Nanobody variants against a halobacterial BsuPI domain protein

The target was the intracellular proteinase inhibitor BsuPI domain-containing protein from Halobacteria.

Target sequence: MSLEGTLDATSADGTVQFTLSVENTGDDPVTAQFSNGCRADVAVVDDGTEIWRYTDGRMFTQVLGSEEFDPGETRTFDVEWDDPTPGSYTAVGELTAANCSCEAETTLSI

Starting nanobody, numbered sequentially along the chain: QVQLQESGGGLVQPGGSLRLSCAASGYTDDKYSMNWVRQAPGEGREWVSGISVKYGIRSYADSVKGRFTIARDNVKNTLYLLMDSLKSDDTAVYYCARYRGMRFKEGEFDYWGQGTQVTVSS

All structures and effects described here were computed predictions, and none was measured in an experiment.

1. The first candidate carried R103L in CDR3, where the arginine had rested against target D41 and R53. Placed in the starting design, R103L was predicted to be highly favorable to binding, and it became the incumbent. Leucine kept both neighbors and added target V42, A43 and E94. A compact hydrophobic side chain probably fitted this strand surface better, and it removed a positive charge from beside target R53.

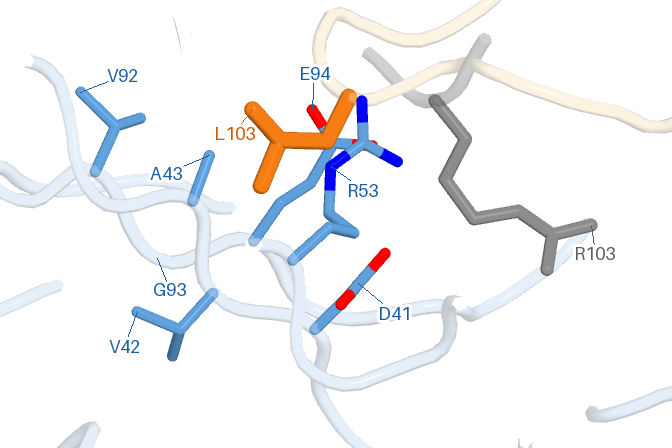
R103L beside target D41, V42, A43, R53 and E94, with the old side chain gray, the new one orange and target residues blue. The close-ups each come from a single predicted structure, whose polar contacts are dashed; the text follows the consensus of the predictions, so the two can differ.

2. L103Y put an aromatic ring in place of the leucine touching target D41, V42, A43, R53 and E94. The computed effect on binding was strongly unfavorable, so leucine stayed. The nanobody shifted on the target, and tyrosine ended up against target V45, G48 and V92. The ring was likely too bulky for the spot leucine had occupied.

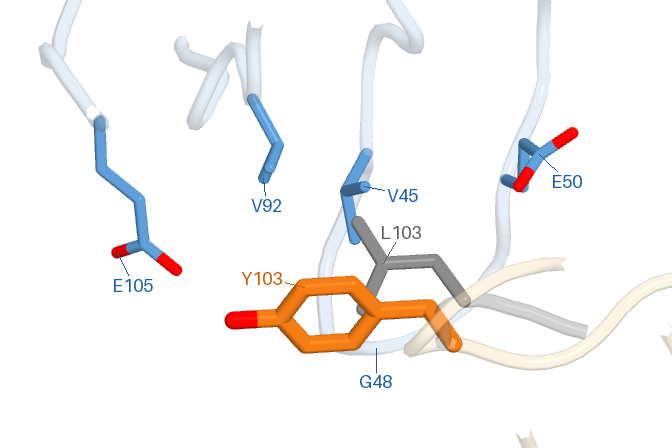
L103Y near target V45, G48 and V92, with the old binder overlaid on the new pose.

3. K105R changed a CDR3 lysine that formed a salt bridge with target D56. Engineered into the incumbent, the mutation tightened predicted binding and was carried forward. Arginine paired with target E94 instead and lay against D41 and T96. Its broad, flat guanidinium group may have supplied packing as well as charge in this acidic patch.

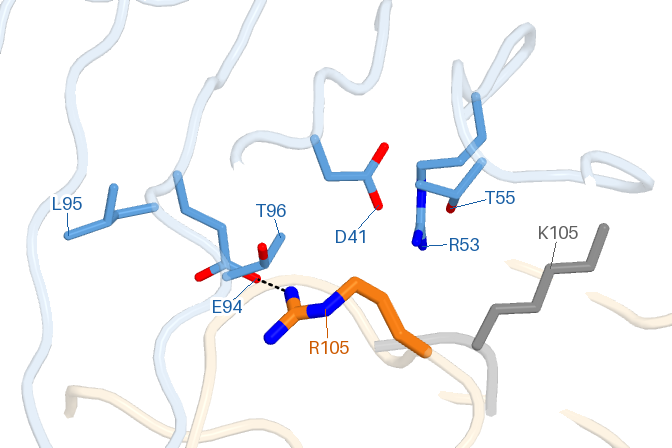
K105R near target D41, E94 and T96, with the old binder overlaid on the new pose.

4. K54H replaced a CDR2 lysine paired with target E103. The variant's modelled affinity was lower than the incumbent's, and it was set aside. Histidine made no lasting contact with the target. Being shorter and mostly uncharged at neutral pH, it presumably could not replace the salt bridge.

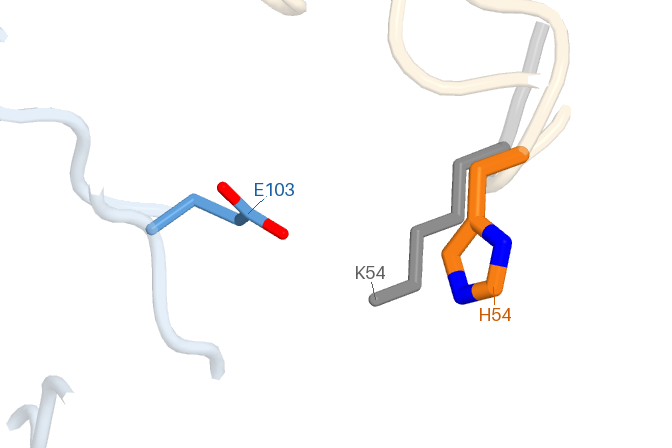
K54H shown with target E103.

5. L103R returned arginine to the position where leucine touched target D41, V42, A43, R53 and E94 and made a backbone hydrogen bond to E94. In the prediction, this left the nanobody binding far less tightly, so the incumbent stood. Arginine only grazed the target, and binder M102 and F104 lost their backbone hydrogen bonds to target E94 and R53, respectively. Leucine apparently helped seat this whole stretch of CDR3.

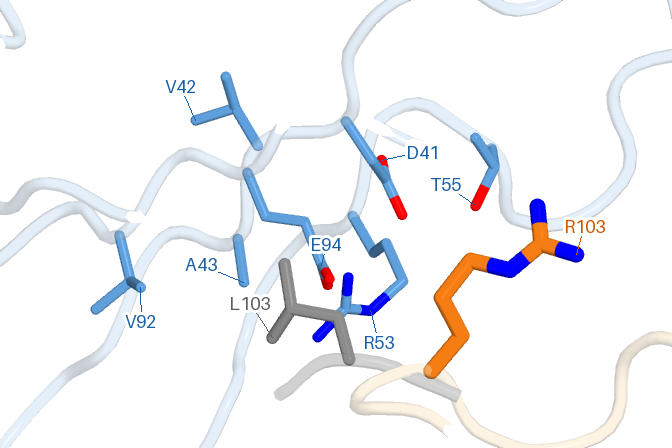
L103R among target D41, A43, R53, T55 and E94.

6. M102Q altered a CDR3 methionine that leaned on target E94 and hydrogen-bonded to it through the backbone. The resulting complex was predicted to be tighter, and this candidate became the incumbent. Glutamine kept those interactions and also reached target E103, although binder L103 lost contact with target D41 and V42. A neutral, polar amide plausibly suited the two glutamates better than methionine did.

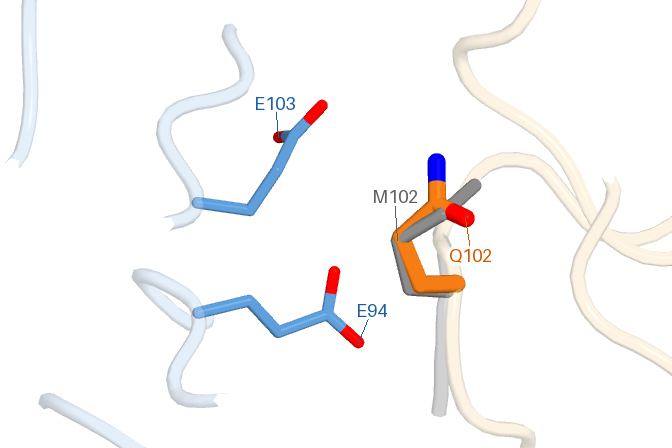
M102Q beside target E94 and E103.

7. R105L exchanged the arginine that bridged to target E94 and touched D41 and T96. In the incumbent, it appeared unfavorable to computed binding and was not kept. Leucine merely brushed target N36, T55 and T96. The lost salt bridge was the likely cost, since a short hydrophobic side chain had little to offer these polar residues.

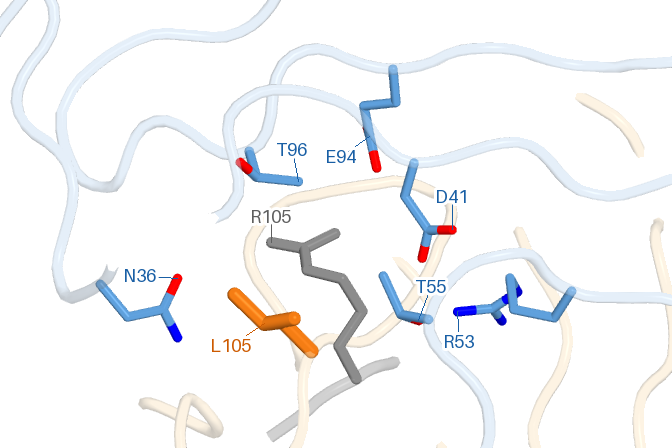
R105L with target N36, D41, T55, E94 and T96.

8. I57Y changed a CDR2 isoleucine nestled against target V45, E50 and V92. The predicted effect was very unfavorable, and isoleucine was retained. Tyrosine kept both valines, lost E50, reached target G48 and T90, and hydrogen-bonded to E105. These contacts did not readily explain so large a drop, though the ring may have fitted the valine patch less snugly than a branched side chain.

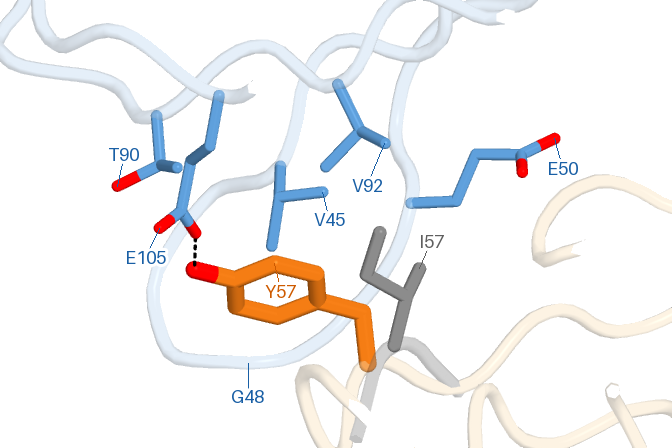
I57Y among target V45, G48, E50, T90, V92 and E105.

9. Y55R replaced a CDR2 tyrosine lying across target V92, E103 and E105. Built into the incumbent, the mutation loosened modelled binding and was dropped. Arginine still touched V92 and formed salt bridges with both glutamates, but binder K31 and Q102 lost their contacts with target E103, and binder S59 lost its hydrogen bond to target E50. The new charge pairs seemingly did not make up for the ring and those interactions.

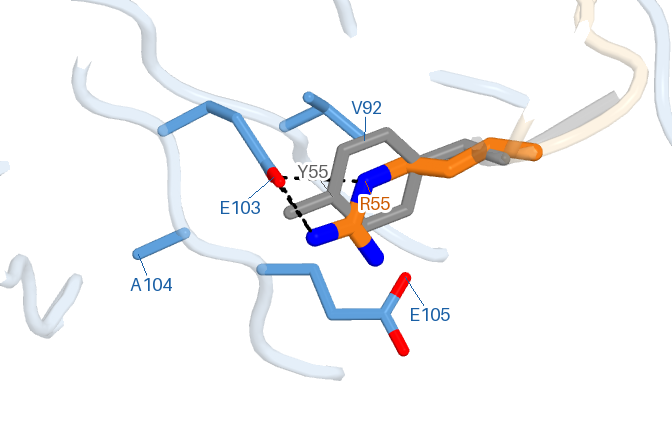
Y55R beside target V92, E103 and E105.

10. S59Y enlarged a CDR2 serine that touched target E50 and hydrogen-bonded to it. The variant's expected affinity was lower than the incumbent's, so serine stayed. Tyrosine remained against E50 without the hydrogen bond, probably because its hydroxyl sat too far from the backbone to take over that role.

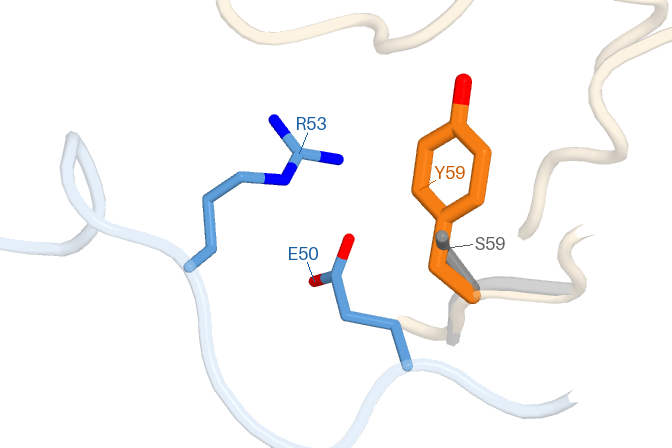
S59Y with target E50 and R53.

11. Y55F removed the hydroxyl from the ring contacting target V92, E103 and E105. The mutation was predicted to leave the nanobody binding about as tightly, and the incumbent was unchanged. Phenylalanine met the same residues, suggesting that the ring did the work and the hydroxyl added little.

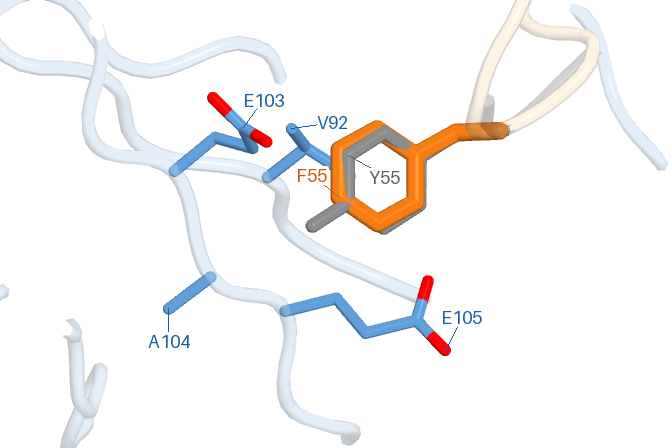
Y55F beside target V92, E103 and E105.

12. Y55M put a flexible chain in place of that same ring on target V92, E103 and E105. The modelled complex was much weaker than the incumbent's, and the mutation was discarded. Methionine touched V92 and E103 but not E105. Binder K31 also lost its salt bridge, and binder I57 lost contact with target E50. Methionine likely lacked the flat surface needed to span this patch.

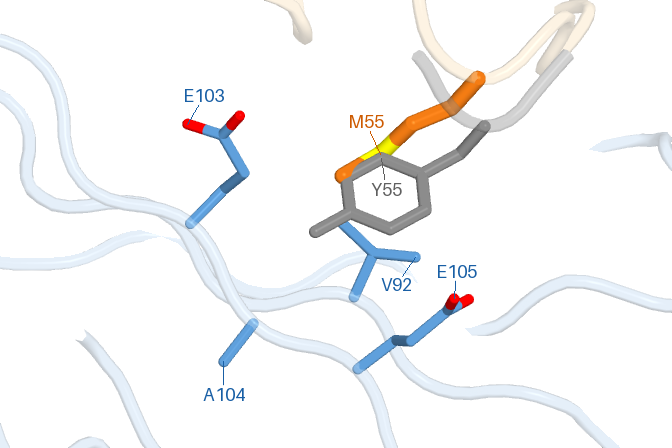
Y55M beside target V92, E103 and E105.

13. K31T changed a CDR1 lysine that formed a salt bridge with target E103. Placed in the incumbent, it seemed inconsequential for predicted binding and was not adopted. Threonine gave up the bridge and only skimmed target S101. That charge pair was apparently dispensable, perhaps because binder K54 also engaged target E103.

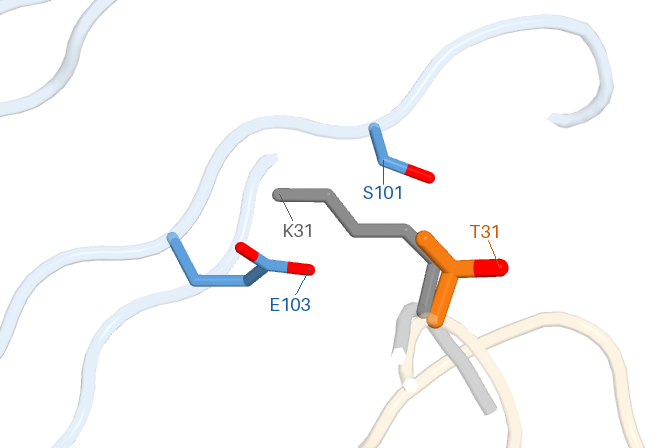
K31T with target S101 and E103.

14. Y55W introduced a larger ring system where tyrosine met target V92, E103 and E105. The computed effect was unfavorable, so tyrosine remained. Tryptophan kept V92 and E103 but missed E105, and binder L103 no longer rested on target E94. The indole may have been too wide to sit as tyrosine did.

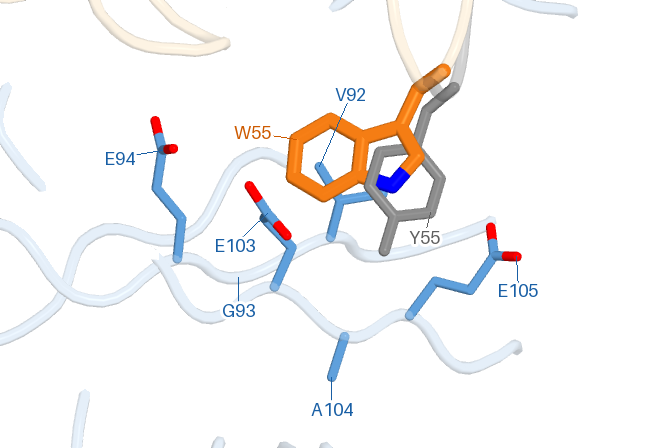
Y55W near target V92, E94, E103 and E105.

15. Q102K added a charge where glutamine touched target E94 and E103 and made a backbone hydrogen bond to E94. Introduced into the incumbent, it greatly loosened predicted binding and was rejected. Lysine kept the hydrogen bond and gained a salt bridge to E103, but its packing against E94 disappeared, as did that of binder R105 against target D41. The contacts did not fully account for the size of the loss. Crowding of positive charge was one possibility, as binder K31 and K54 already paired with target E103.

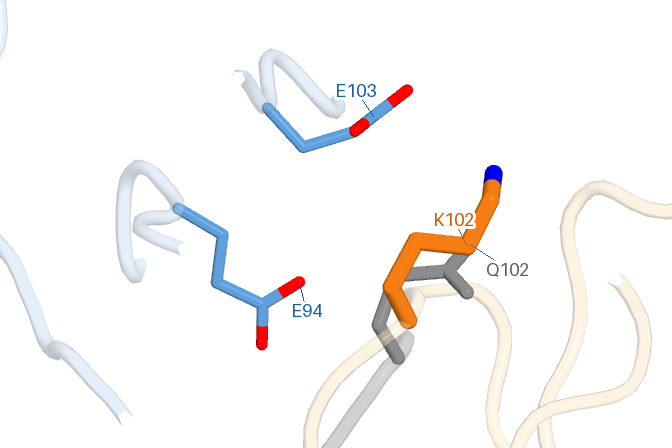
Q102K beside target E94 and E103.

16. L103R was tried with binder Q102 present, replacing a leucine that touched target A43, R53 and E94 and bonded to E94 through the backbone. The variant's predicted affinity was far below the incumbent's, and leucine was kept. Arginine lay against target D41, R53 and T96, losing A43 and the bond to E94, while binder F104 lost its backbone hydrogen bond to target R53. As before, a long cationic side chain beside R53 probably unsettled the loop.

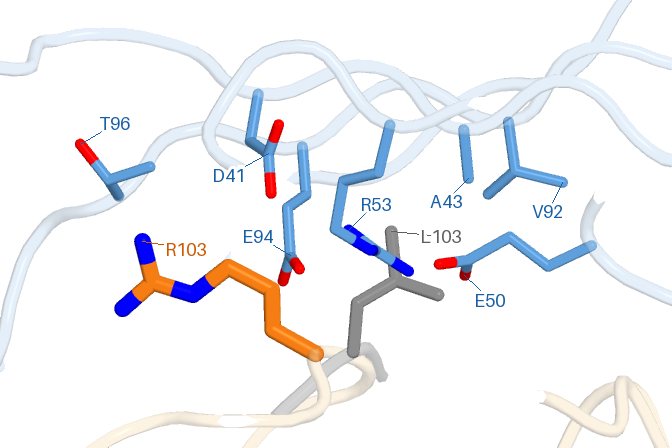
L103R among target D41, A43, R53, E94 and T96.

The best design overall was candidate 6, which carried M102Q/R103L/K105R. It was predicted to bind far better than the start, with a confidently modelled interface.

Final sequence: QVQLQESGGGLVQPGGSLRLSCAASGYTDDKYSMNWVRQAPGEGREWVSGISVKYGIRSYADSVKGRFTIARDNVKNTLYLLMDSLKSDDTAVYYCARYRGQLFREGEFDYWGQGTQVTVSS

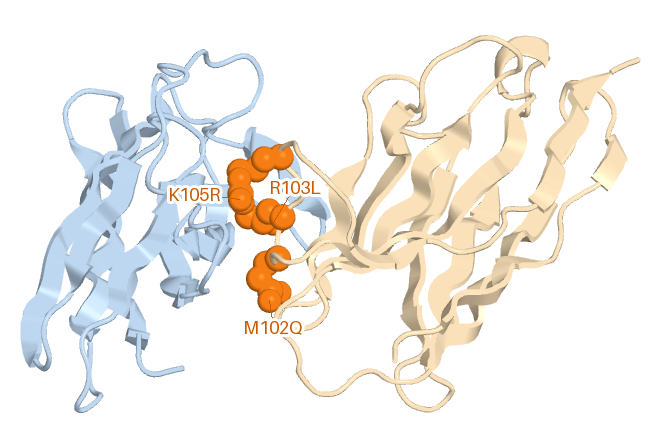
The whole final complex, with the target pale blue, the binder pale orange and the M102Q/R103L/K105R side chains as orange spheres.

The predictions favored a binder that used CDR2 and CDR3 to cover the small hydrophobic residues on the target's acidic strands. In CDR3, they preferred leucine at 103 over target A43, neutral glutamine at 102 beside target E94 and E103, and arginine at 105 paired with target E94. Backbone hydrogen bonds from binder residues 102 to 104 accompanied this arrangement.

In CDR2, they favored lysine at 54 for target E103, tyrosine or phenylalanine at 55 over target V92, isoleucine at 57 against target V45 and V92, and serine at 59 bonding to target E50. Binder R58 made backbone hydrogen bonds with target G48 and E50 but was never varied, while CDR1 position 31 tolerated threonine.

The changes they most disfavored were arginine or tyrosine at 103, tyrosine at 57, methionine at 55 and lysine at 102. Although the target was acidic, extra positive charge at 55 or 102 weakened predicted binding even as it formed new salt bridges, so local fit appeared to matter more than overall charge.